User: The target is a DUF6922 domain-containing protein from Capnocytophaga: MLPELEKIKGVPPSAIILRELKKSAIELEQFLKDTALSLPSLDQITPKISNLLAQKFGTTPDYFLKLQEYYNKKSALDKLPKPKPDVSKISRILFWDTNFDQIDWIKSKKAVVRRVFERGSPQEKEVILTFYGKEEVIKLLNELHQKLTNENLKNLPEYSIPITFRSIQSVK

The starting minibinder is: SPYSPRQLEWIREFEELFAEIMAFYSGIPSEPAARELQERFLRILRSGDREEFERFMRKLREALDADIAAAQ

Predicted starting complex, target first:
């Protein structure tokens, strides 16, 4: 009936409750009235509320309490400043085509490494090496070099030379 | 001239902004970065797409102005 907690860690408890109400064709307003709960309390699960929901949905008494604890942990982590390089040493013009202040430097690592090593200054390359680590950057550049060598040599524009190839040499 | 009056206006606008970019960064980040901007401008100039030109110029101006502000 309800998913295993491991599969839904970080999902708001309200989202799970609303999904189950929809499956059971129960109106939210009627559910809140019948349980004497408020809408905000569906994301502020107490032990007492967890027991009540467990009886309603046929779960262990702590199912919703644990879901709340996982959601709280994820919410706290999401509010922490995401790691970023020394952006004061990276020219915004290198990333003119995107929202610089919104770059997720961890999620976009591969794209960032490619852009900086294709078009960046030596100083910007050093900032990126410091942030991601030399071993990781070399790994990513080697992966990009293999793709560019196979595809771009066949279709290389007359006036272009693979910047990734030169970037790999500059790292070493 | 080989350019239309609109093309000449766009060339003047881009050259002025590009000169500001090159002056602020002292040719940094690199020749490939500068070339990418010039090649993108030439593509826009050939297409004649006014919306793309205005977006391109705005994004460059925003990036430059933000870096100038951060340097102060």
């Amino acid at each position: 009936m309800l998913p295993e907690l491991e599969k839904i860690k970080g999902v708001p408890p309200s989202a799970i409750i609303l999904r189950e109400l929809k499956k059971s064709a129960i109106e939210l307003e009627q559910f809140l009235k019948d349980t004497a709960l408020s809408l905000p309390s569906l994301d502020q699960i107490t032990p007492k509320i967890s027991n009540l929901l467990a009886q309603k949905f046929g779960t262990t008494p702590d199912y919703f309490l644990k879901l709340q604890e996982y959601y709280n942990k994820k919410s706290a982590l999401d509010k922490l400043p995401k790691p970023k390089p020394d952006v004061s040493k990276i020219s915004r013009i290198l990333f003119w085509d995107t929202n610089f202040d919104q770059i997720d430097w961890i999620k976009s690592k591969k794209a960032v490494v490619r852009r900086v090593f294709e078009r960046g200054s030596p100083q910007e390359k050093e900032v990126i090496l410091t942030f991601y680590g030399k071993e990781e950057v070399i790994k990513l550049l080697n992966e990009l070099h293999q793709k560019l060598t196979n595809e771009n040599l066949k279709n290389l524009p007359e006036y272009s030379i693979p910047i990734t190839f030169r970037s790999i040499q500059s790292v070493k | 001239s080989p350019y239309s009056p609109r093309q000449l206006e766009w060339i003047r606008e881009f050259e002025e902004l590009f000169a500001e970019i090159m002056a602020f960064y002292s040719g940094i980040p690199s020749e490939p970065a500068a070339r990418e901007l010039q090649e993108r401008f030439l593509r826009i100039l050939r297409s004649g797409d006014r919306e793309e030109f205005e977006r391109f110029m705005r994004k460059l101006r925003e990036a430059l102005d933000a870096d100038i502000a951060a340097a102060q």

Where do they meet?

Reply: The binder's three helices and a loop face the target's Ser91, Arg92, Ile93, Trp96 and Arg119, a mix of hydrophobic and polar groups. Residues numbered up to 72 here are the binder's; higher numbers are the target's. All structures and binding outcomes are computed, with no experiment behind them.

User: Say we introduce Met22Arg and Pro32Glu. Gain, loss or no real change?

Reply: A predicted gain. Position 22, in helix 1, makes no steady contact either way. In helix 2, Pro32 grazes Glu118, while Glu32 also brushes Arg119, whose charge may suit it. Neither mutation is isolated, and both enter the working design.

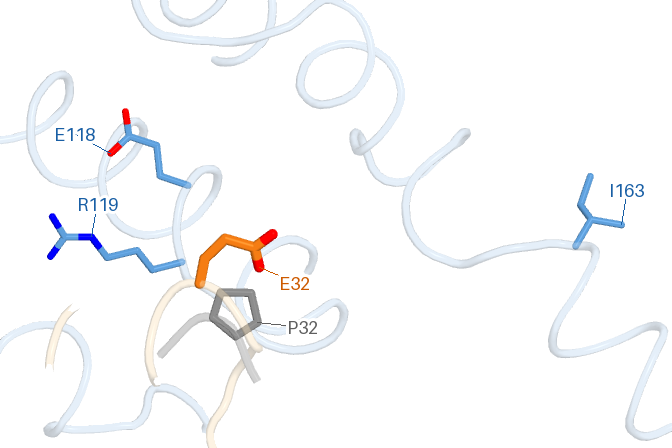
Pro32Glu near Glu118 and Arg119, with the old side chain gray, the new orange and target residues blue. Each close-up shows one of several predicted models, with close polar atoms joined by dashes; the text counts only contacts that most of the models share.

User: Could Tyr25Glu with Ser30Gly cost the binder some grip?

Reply: Yes, the predicted grip loosens sharply, leaving no reliable pose. Tyr25 in helix 1 lies against Ser91 and Ile93, and the loop's Ser30 hydrogen-bonds to the Arg119 backbone. Losing the ring or loosening the loop could be responsible.

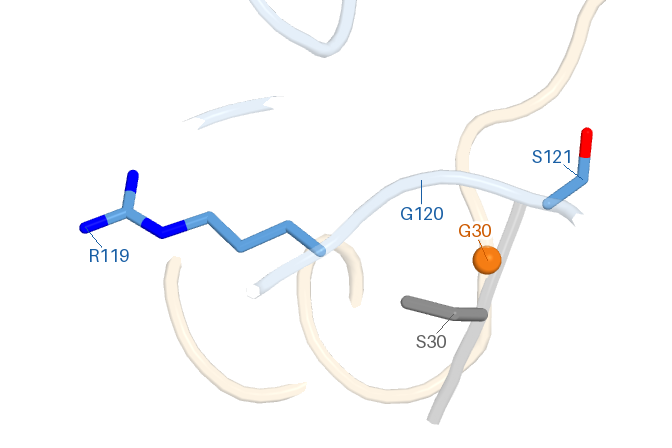
Ser30Gly on the earlier pose, near Arg119 and Gly120.

User: Consider Ser30Phe with Asp67Asn. Do they raise, lower or preserve binding?

Reply: They lower predicted binding greatly, and the placement becomes uncertain. Phenylalanine lacks serine's hydroxyl. Asp67, in helix 3, forms a salt bridge and a backbone hydrogen bond with Arg92, and neutral asparagine cannot keep the bridge.

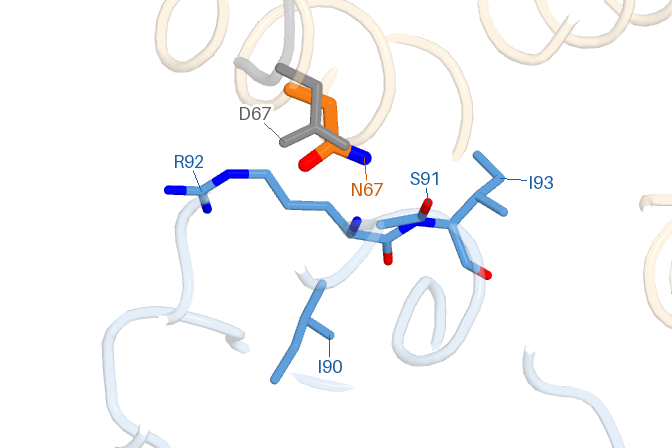
Asp67Asn on the earlier pose, near Ser91 and Arg92.

User: Tell me whether Ala33Asp with Arg46Lys affects binding.

Reply: It seems to: modelled binding weakens severely, with no trustworthy pose. In helix 2, Ala33 just reaches Arg119 and Arg46 has no steady contact. A charge at 33, near the target's Leu94, is the likelier problem.

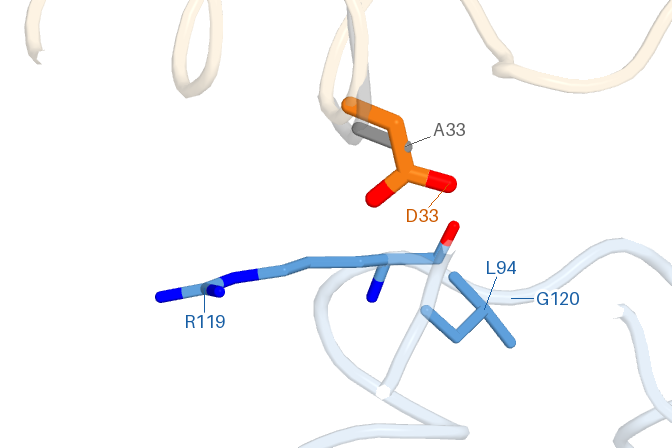
Ala33Asp on the earlier pose, near Leu94 and Arg119.

User: Where does Leu37Met with Leu60Phe stand against the working design?

Reply: Far behind in the predictions, without a convincing pose. Leu37 in helix 2 and Leu60 in helix 3 both press on Trp96, and Leu60 also meets Ile93. The replacements are hydrophobic too, so shape probably matters here.

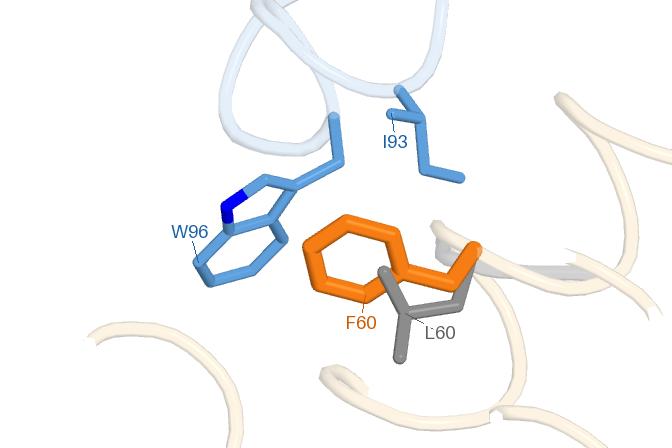
Leu60Phe on the earlier pose, near Ile93 and Trp96.

User: Does Ala33Gln with Leu64Asn outperform the working design?

Reply: No, it is predicted to underperform. The pose shifts, Gln33 reaches Ile93, Leu94 and Arg119, and Asp67 gains a hydrogen bond to Ser91. Position 64, in helix 3, still skims Ile93. Polar amides beside hydrophobic residues may offset the added contact.

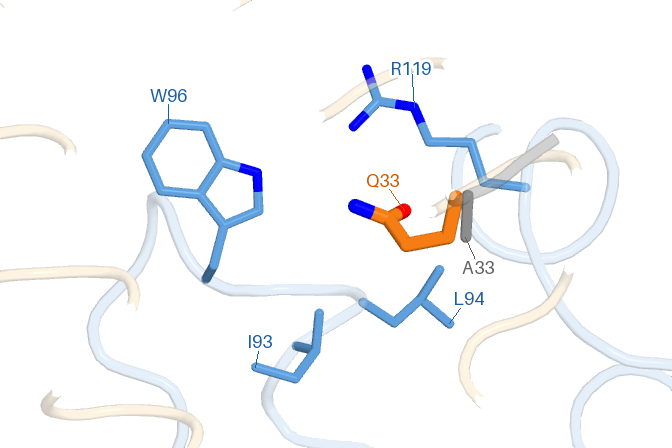
Ala33Gln near Ile93, Leu94 and Arg119, with the old binder on the new pose.

User: Say we try Glu36Ile and Asp67Asn. Gain, loss or neither?

Reply: A large predicted loss, with no dependable pose. Glu36, in helix 2, hydrogen-bonds to Trp96 and pairs with Arg119. Both mutations remove an acid facing a target arginine, so either could be at fault.

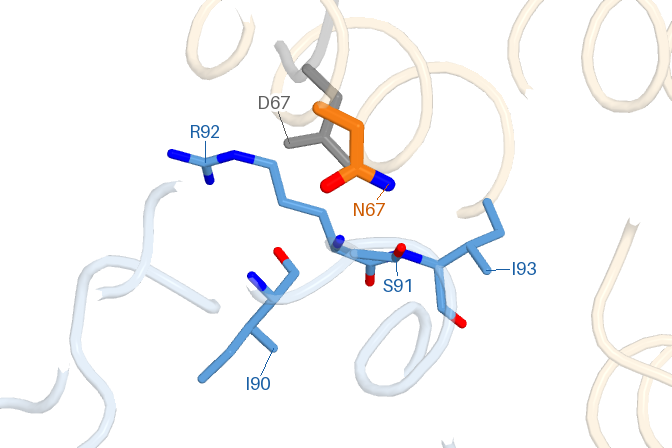
Asp67Asn on the earlier pose, beside Arg92 and Ile93.

User: Could Glu32Gln with Ala63Phe loosen the grip?

Reply: Yes, drastically in the model, which finds no settled pose. Gln32 gives up the charge near Arg119. Ala63, in helix 3, sits against Arg92 and Ile93, where a phenyl ring may not fit.

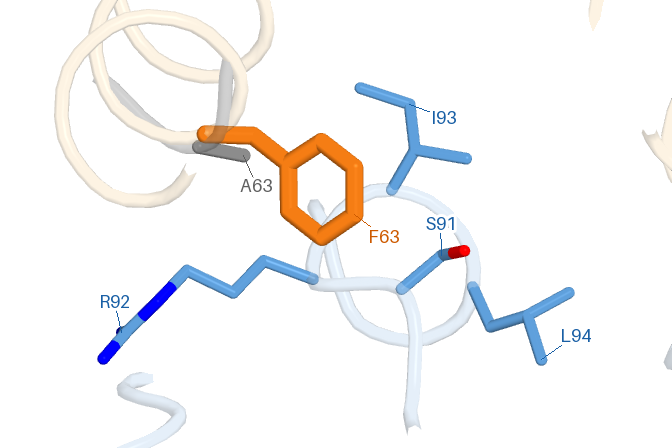
Ala63Phe on the earlier pose, near Arg92 and Ile93.

User: Do Ala33Met and Asp67His raise, lower or preserve binding?

Reply: They lower it steeply in the prediction, leaving the pose unresolved. Histidine cannot replace Asp67's negative charge beside Arg92, which makes the longer side chain at 33 hard to judge.

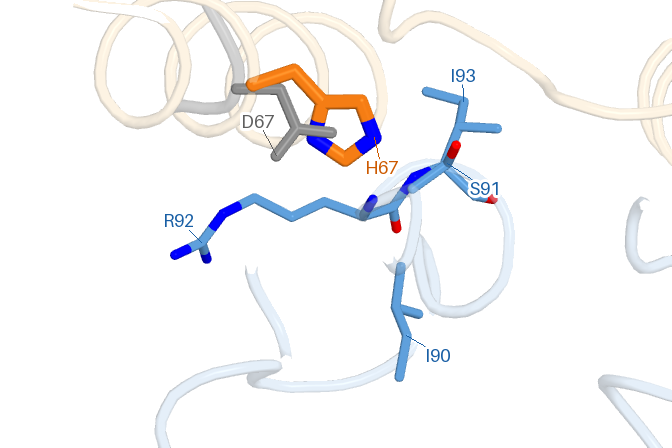
Asp67His on the earlier pose, near Ser91 and Arg92.

User: Tell me whether Ala33Leu with Leu42Glu makes a difference.

Reply: It seems to: predicted binding improves. Leu33 rests on Ile93, a plausible hydrophobic match, while position 42 in helix 2 stays off the interface. Glu36 gains a salt bridge to Arg115 but packs less against Arg119; Asp67 gains contact with Ser91 but loses its Arg92 bridge. Both mutations join the working design.

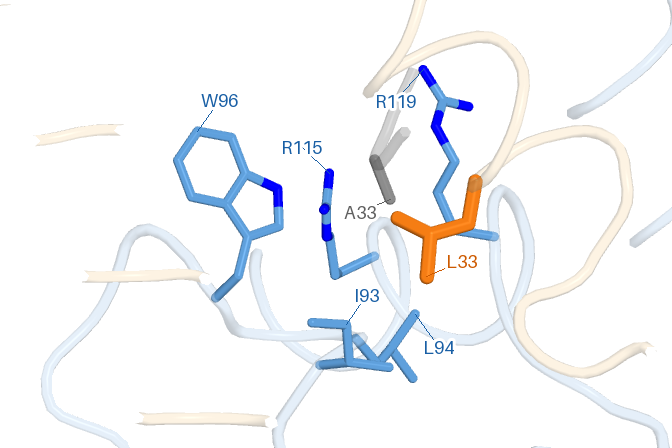
Ala33Leu near Ile93, Leu94 and Arg119.

User: Where does Tyr25Glu with Ile28Ser stand?

Reply: Far behind the working design, as modelled. Glu25 loses tyrosine's contacts with Ser91 and Ile93, and loop position 28 has no steady partner either way. New contacts from Leu33 to Leu94 and Asp67 to Ser91 apparently cannot compensate.

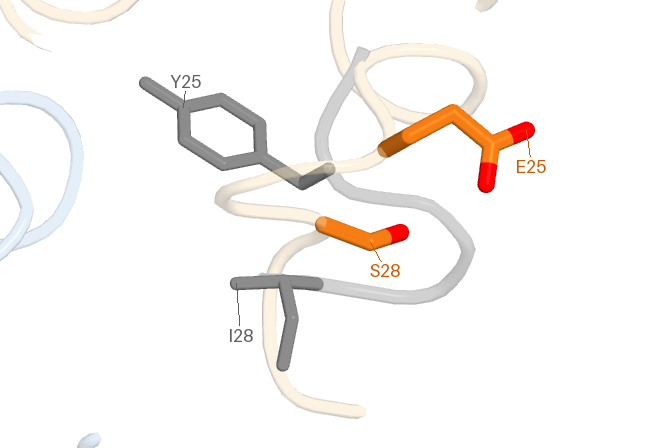
Tyr25Glu and Ile28Ser, with the old binder on the new pose and no target residue close enough to draw.

User: Does Glu15Asn with Tyr25Glu outperform the working design?

Reply: No, its predicted binding is far weaker. Position 15, in helix 1, makes no steady contact before or after. The pose shifts and Leu33 and Asp67 make the same gains, but Glu25 again fails to engage.

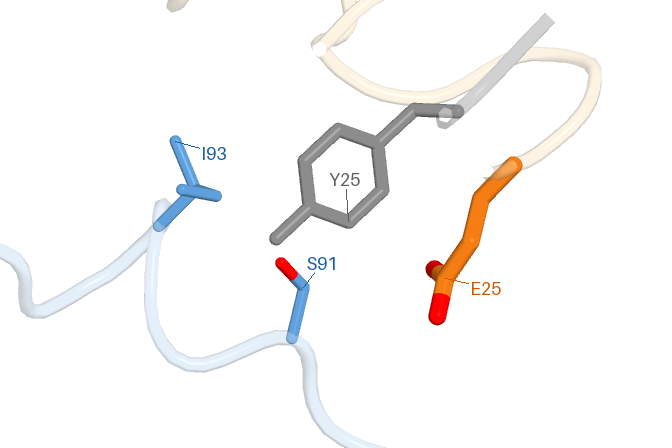
Tyr25Glu near Ser91 and Ile93.

User: Say we combine Glu15Asn and Ile28Ser. Gain, loss or neither?

Reply: A predicted loss, which the contacts don't explain: neither position engages the target, and Leu33 even gains Leu94. The drop is milder than in the previous two steps, suggesting Tyr25Glu adds to the cost there.

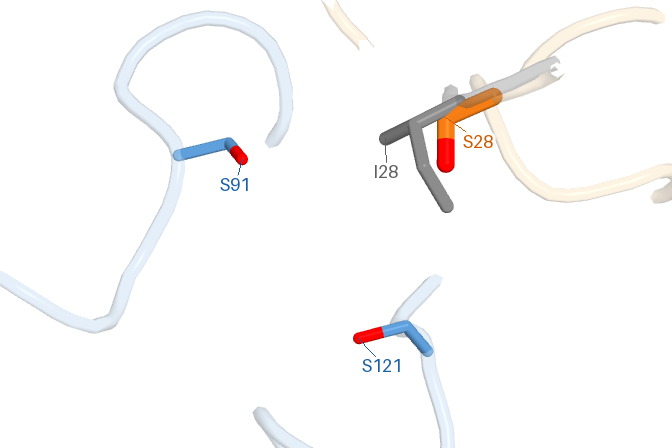
Ile28Ser near Ser91 and Ser121.

User: Could Glu32Val with Phe56His cost some grip?

Reply: Yes, much of the predicted grip, and no clear pose remains. Glu32 now leans on Arg119 and forms a salt bridge with Arg166, which valine cannot do. Histidine is also a smaller, more polar partner for Trp96 than helix 3's Phe56.

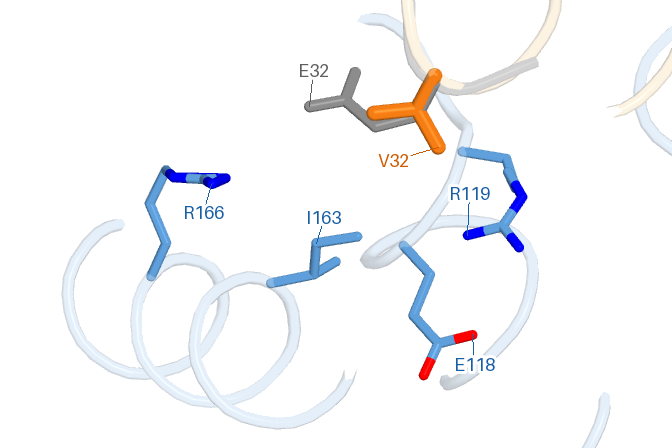
Glu32Val on the earlier pose, near Arg119 and Arg166.

User: Consider Glu36Trp with Ala66Trp. Is binding raised, lowered or preserved?

Reply: Greatly lowered, by prediction. Trp36 touches Trp96, Asp97, Arg115 and Arg119, but forfeits glutamate's hydrogen bond and salt bridges. Trp66, in helix 3, meets Arg92 just as alanine does, and Ile21 loses Ile93. Bulk seems a poor substitute for charge pairing.

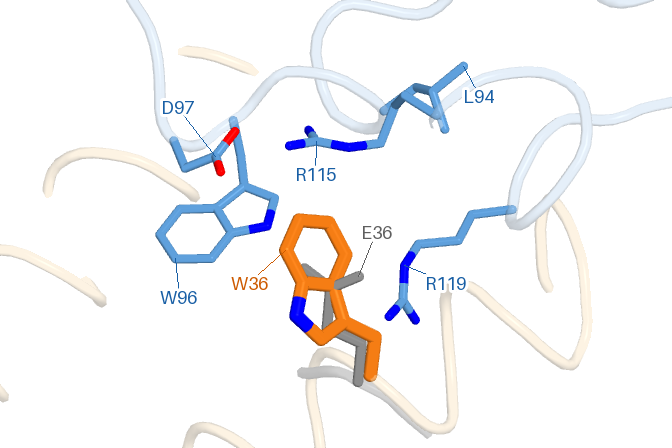
Glu36Trp near Trp96, Arg115 and Arg119.

User: Tell me whether Tyr25Glu with Pro29Leu affects binding.

Reply: It seems to: modelled binding improves. This time Glu25 hydrogen-bonds to Ser91 and keeps contact with Ile93. Leu29 touches Ile93 more lightly than proline does, but Ile28 now meets Ser91 and Glu124, and Leu33 reaches Leu94. Replacing the rigid proline may let the loop settle so that glutamate finds a partner. The working design takes both.

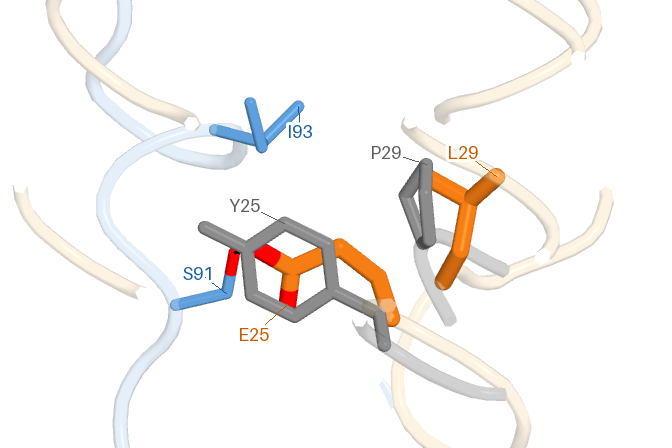
Tyr25Glu and Pro29Leu near Ser91 and Ile93.

User: Where does Glu32Val with Phe56Trp stand?

Reply: Far behind in predicted binding, with no credible pose. Valine removes the acid lying against Arg119, and tryptophan may crowd Trp96. Both substitutions at 56 come with Glu32Val, so the blame cannot be separated.

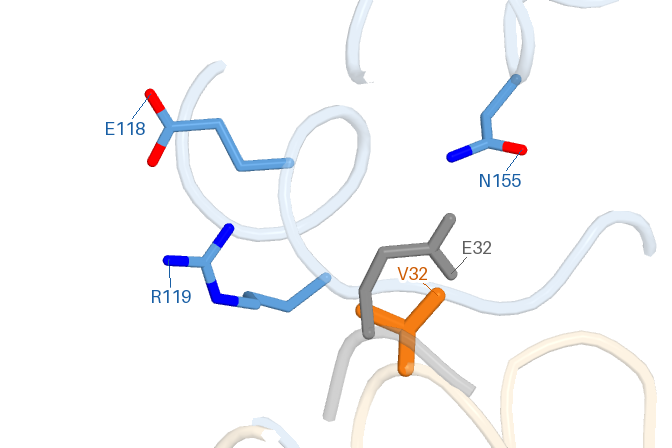
Glu32Val on the earlier pose, near Glu118 and Arg119.

User: Does Ile21Asp with Leu64Tyr outperform the working design?

Reply: No, it is predicted to fall far short, with its placement in doubt. Ile21 in helix 1 contacts Ile93, and Leu64 grazes it. A charge or a bulky ring could disrupt that hydrophobic cluster.

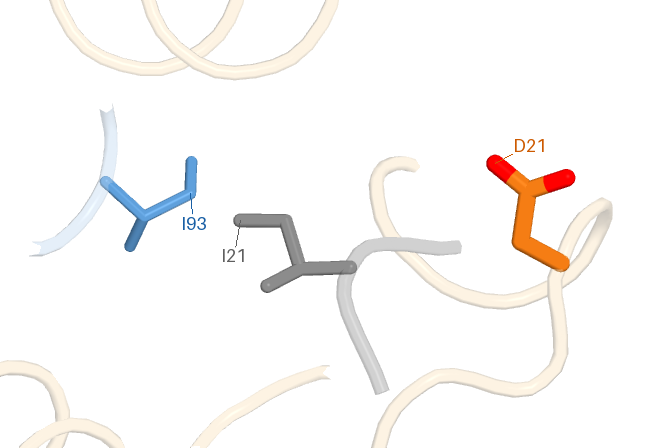
Ile21Asp on the earlier pose, near Ile93.

User: Which design is best overall?

Reply: The one carrying Met22Arg, Tyr25Glu, Pro29Leu, Pro32Glu, Ala33Leu and Leu42Glu. Its interface is confidently modelled, and its predicted binding is far better than the starting design's.

Its sequence is: SPYSPRQLEWIREFEELFAEIRAFESGILSEELARELQERFERILRSGDREEFERFMRKLREALDADIAAAQ

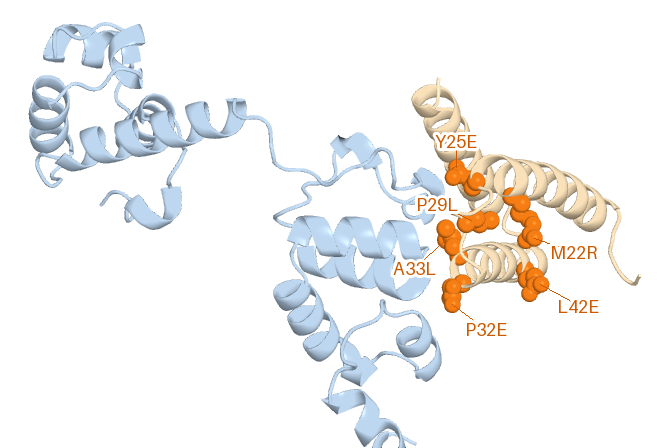
The final complex, target pale blue and binder pale orange, with changed side chains as orange spheres.

User: What does this target want from a binder?

Reply: The predictions favor hydrophobic cover for the target's Ile93 and Trp96. On the binder, Ile21, Leu33 and a small Ala63 surround the first, with Leu33 also reaching Leu94. Leu37, Phe56 and Leu60 meet the second, alongside Arg40 and Lys59.

They also favor acids facing the target's arginines: Glu36 for Arg115 and Arg119, Glu32 beside Arg119, and Asp67 for Arg92, a salt bridge restored in the final design. Ser30 hydrogen-bonds to the Arg119 backbone, and Glu25 and Asp67 to Ser91. Glu25 is favored only in the variant with Leu29, where Ile28 also engages.

Because mutations come in pairs, individual effects remain inferences. The predictions argue against removing those acids, putting polar groups at 21 or 33, and forcing larger aromatic rings into the close packing around Arg92, Ile93 and Trp96.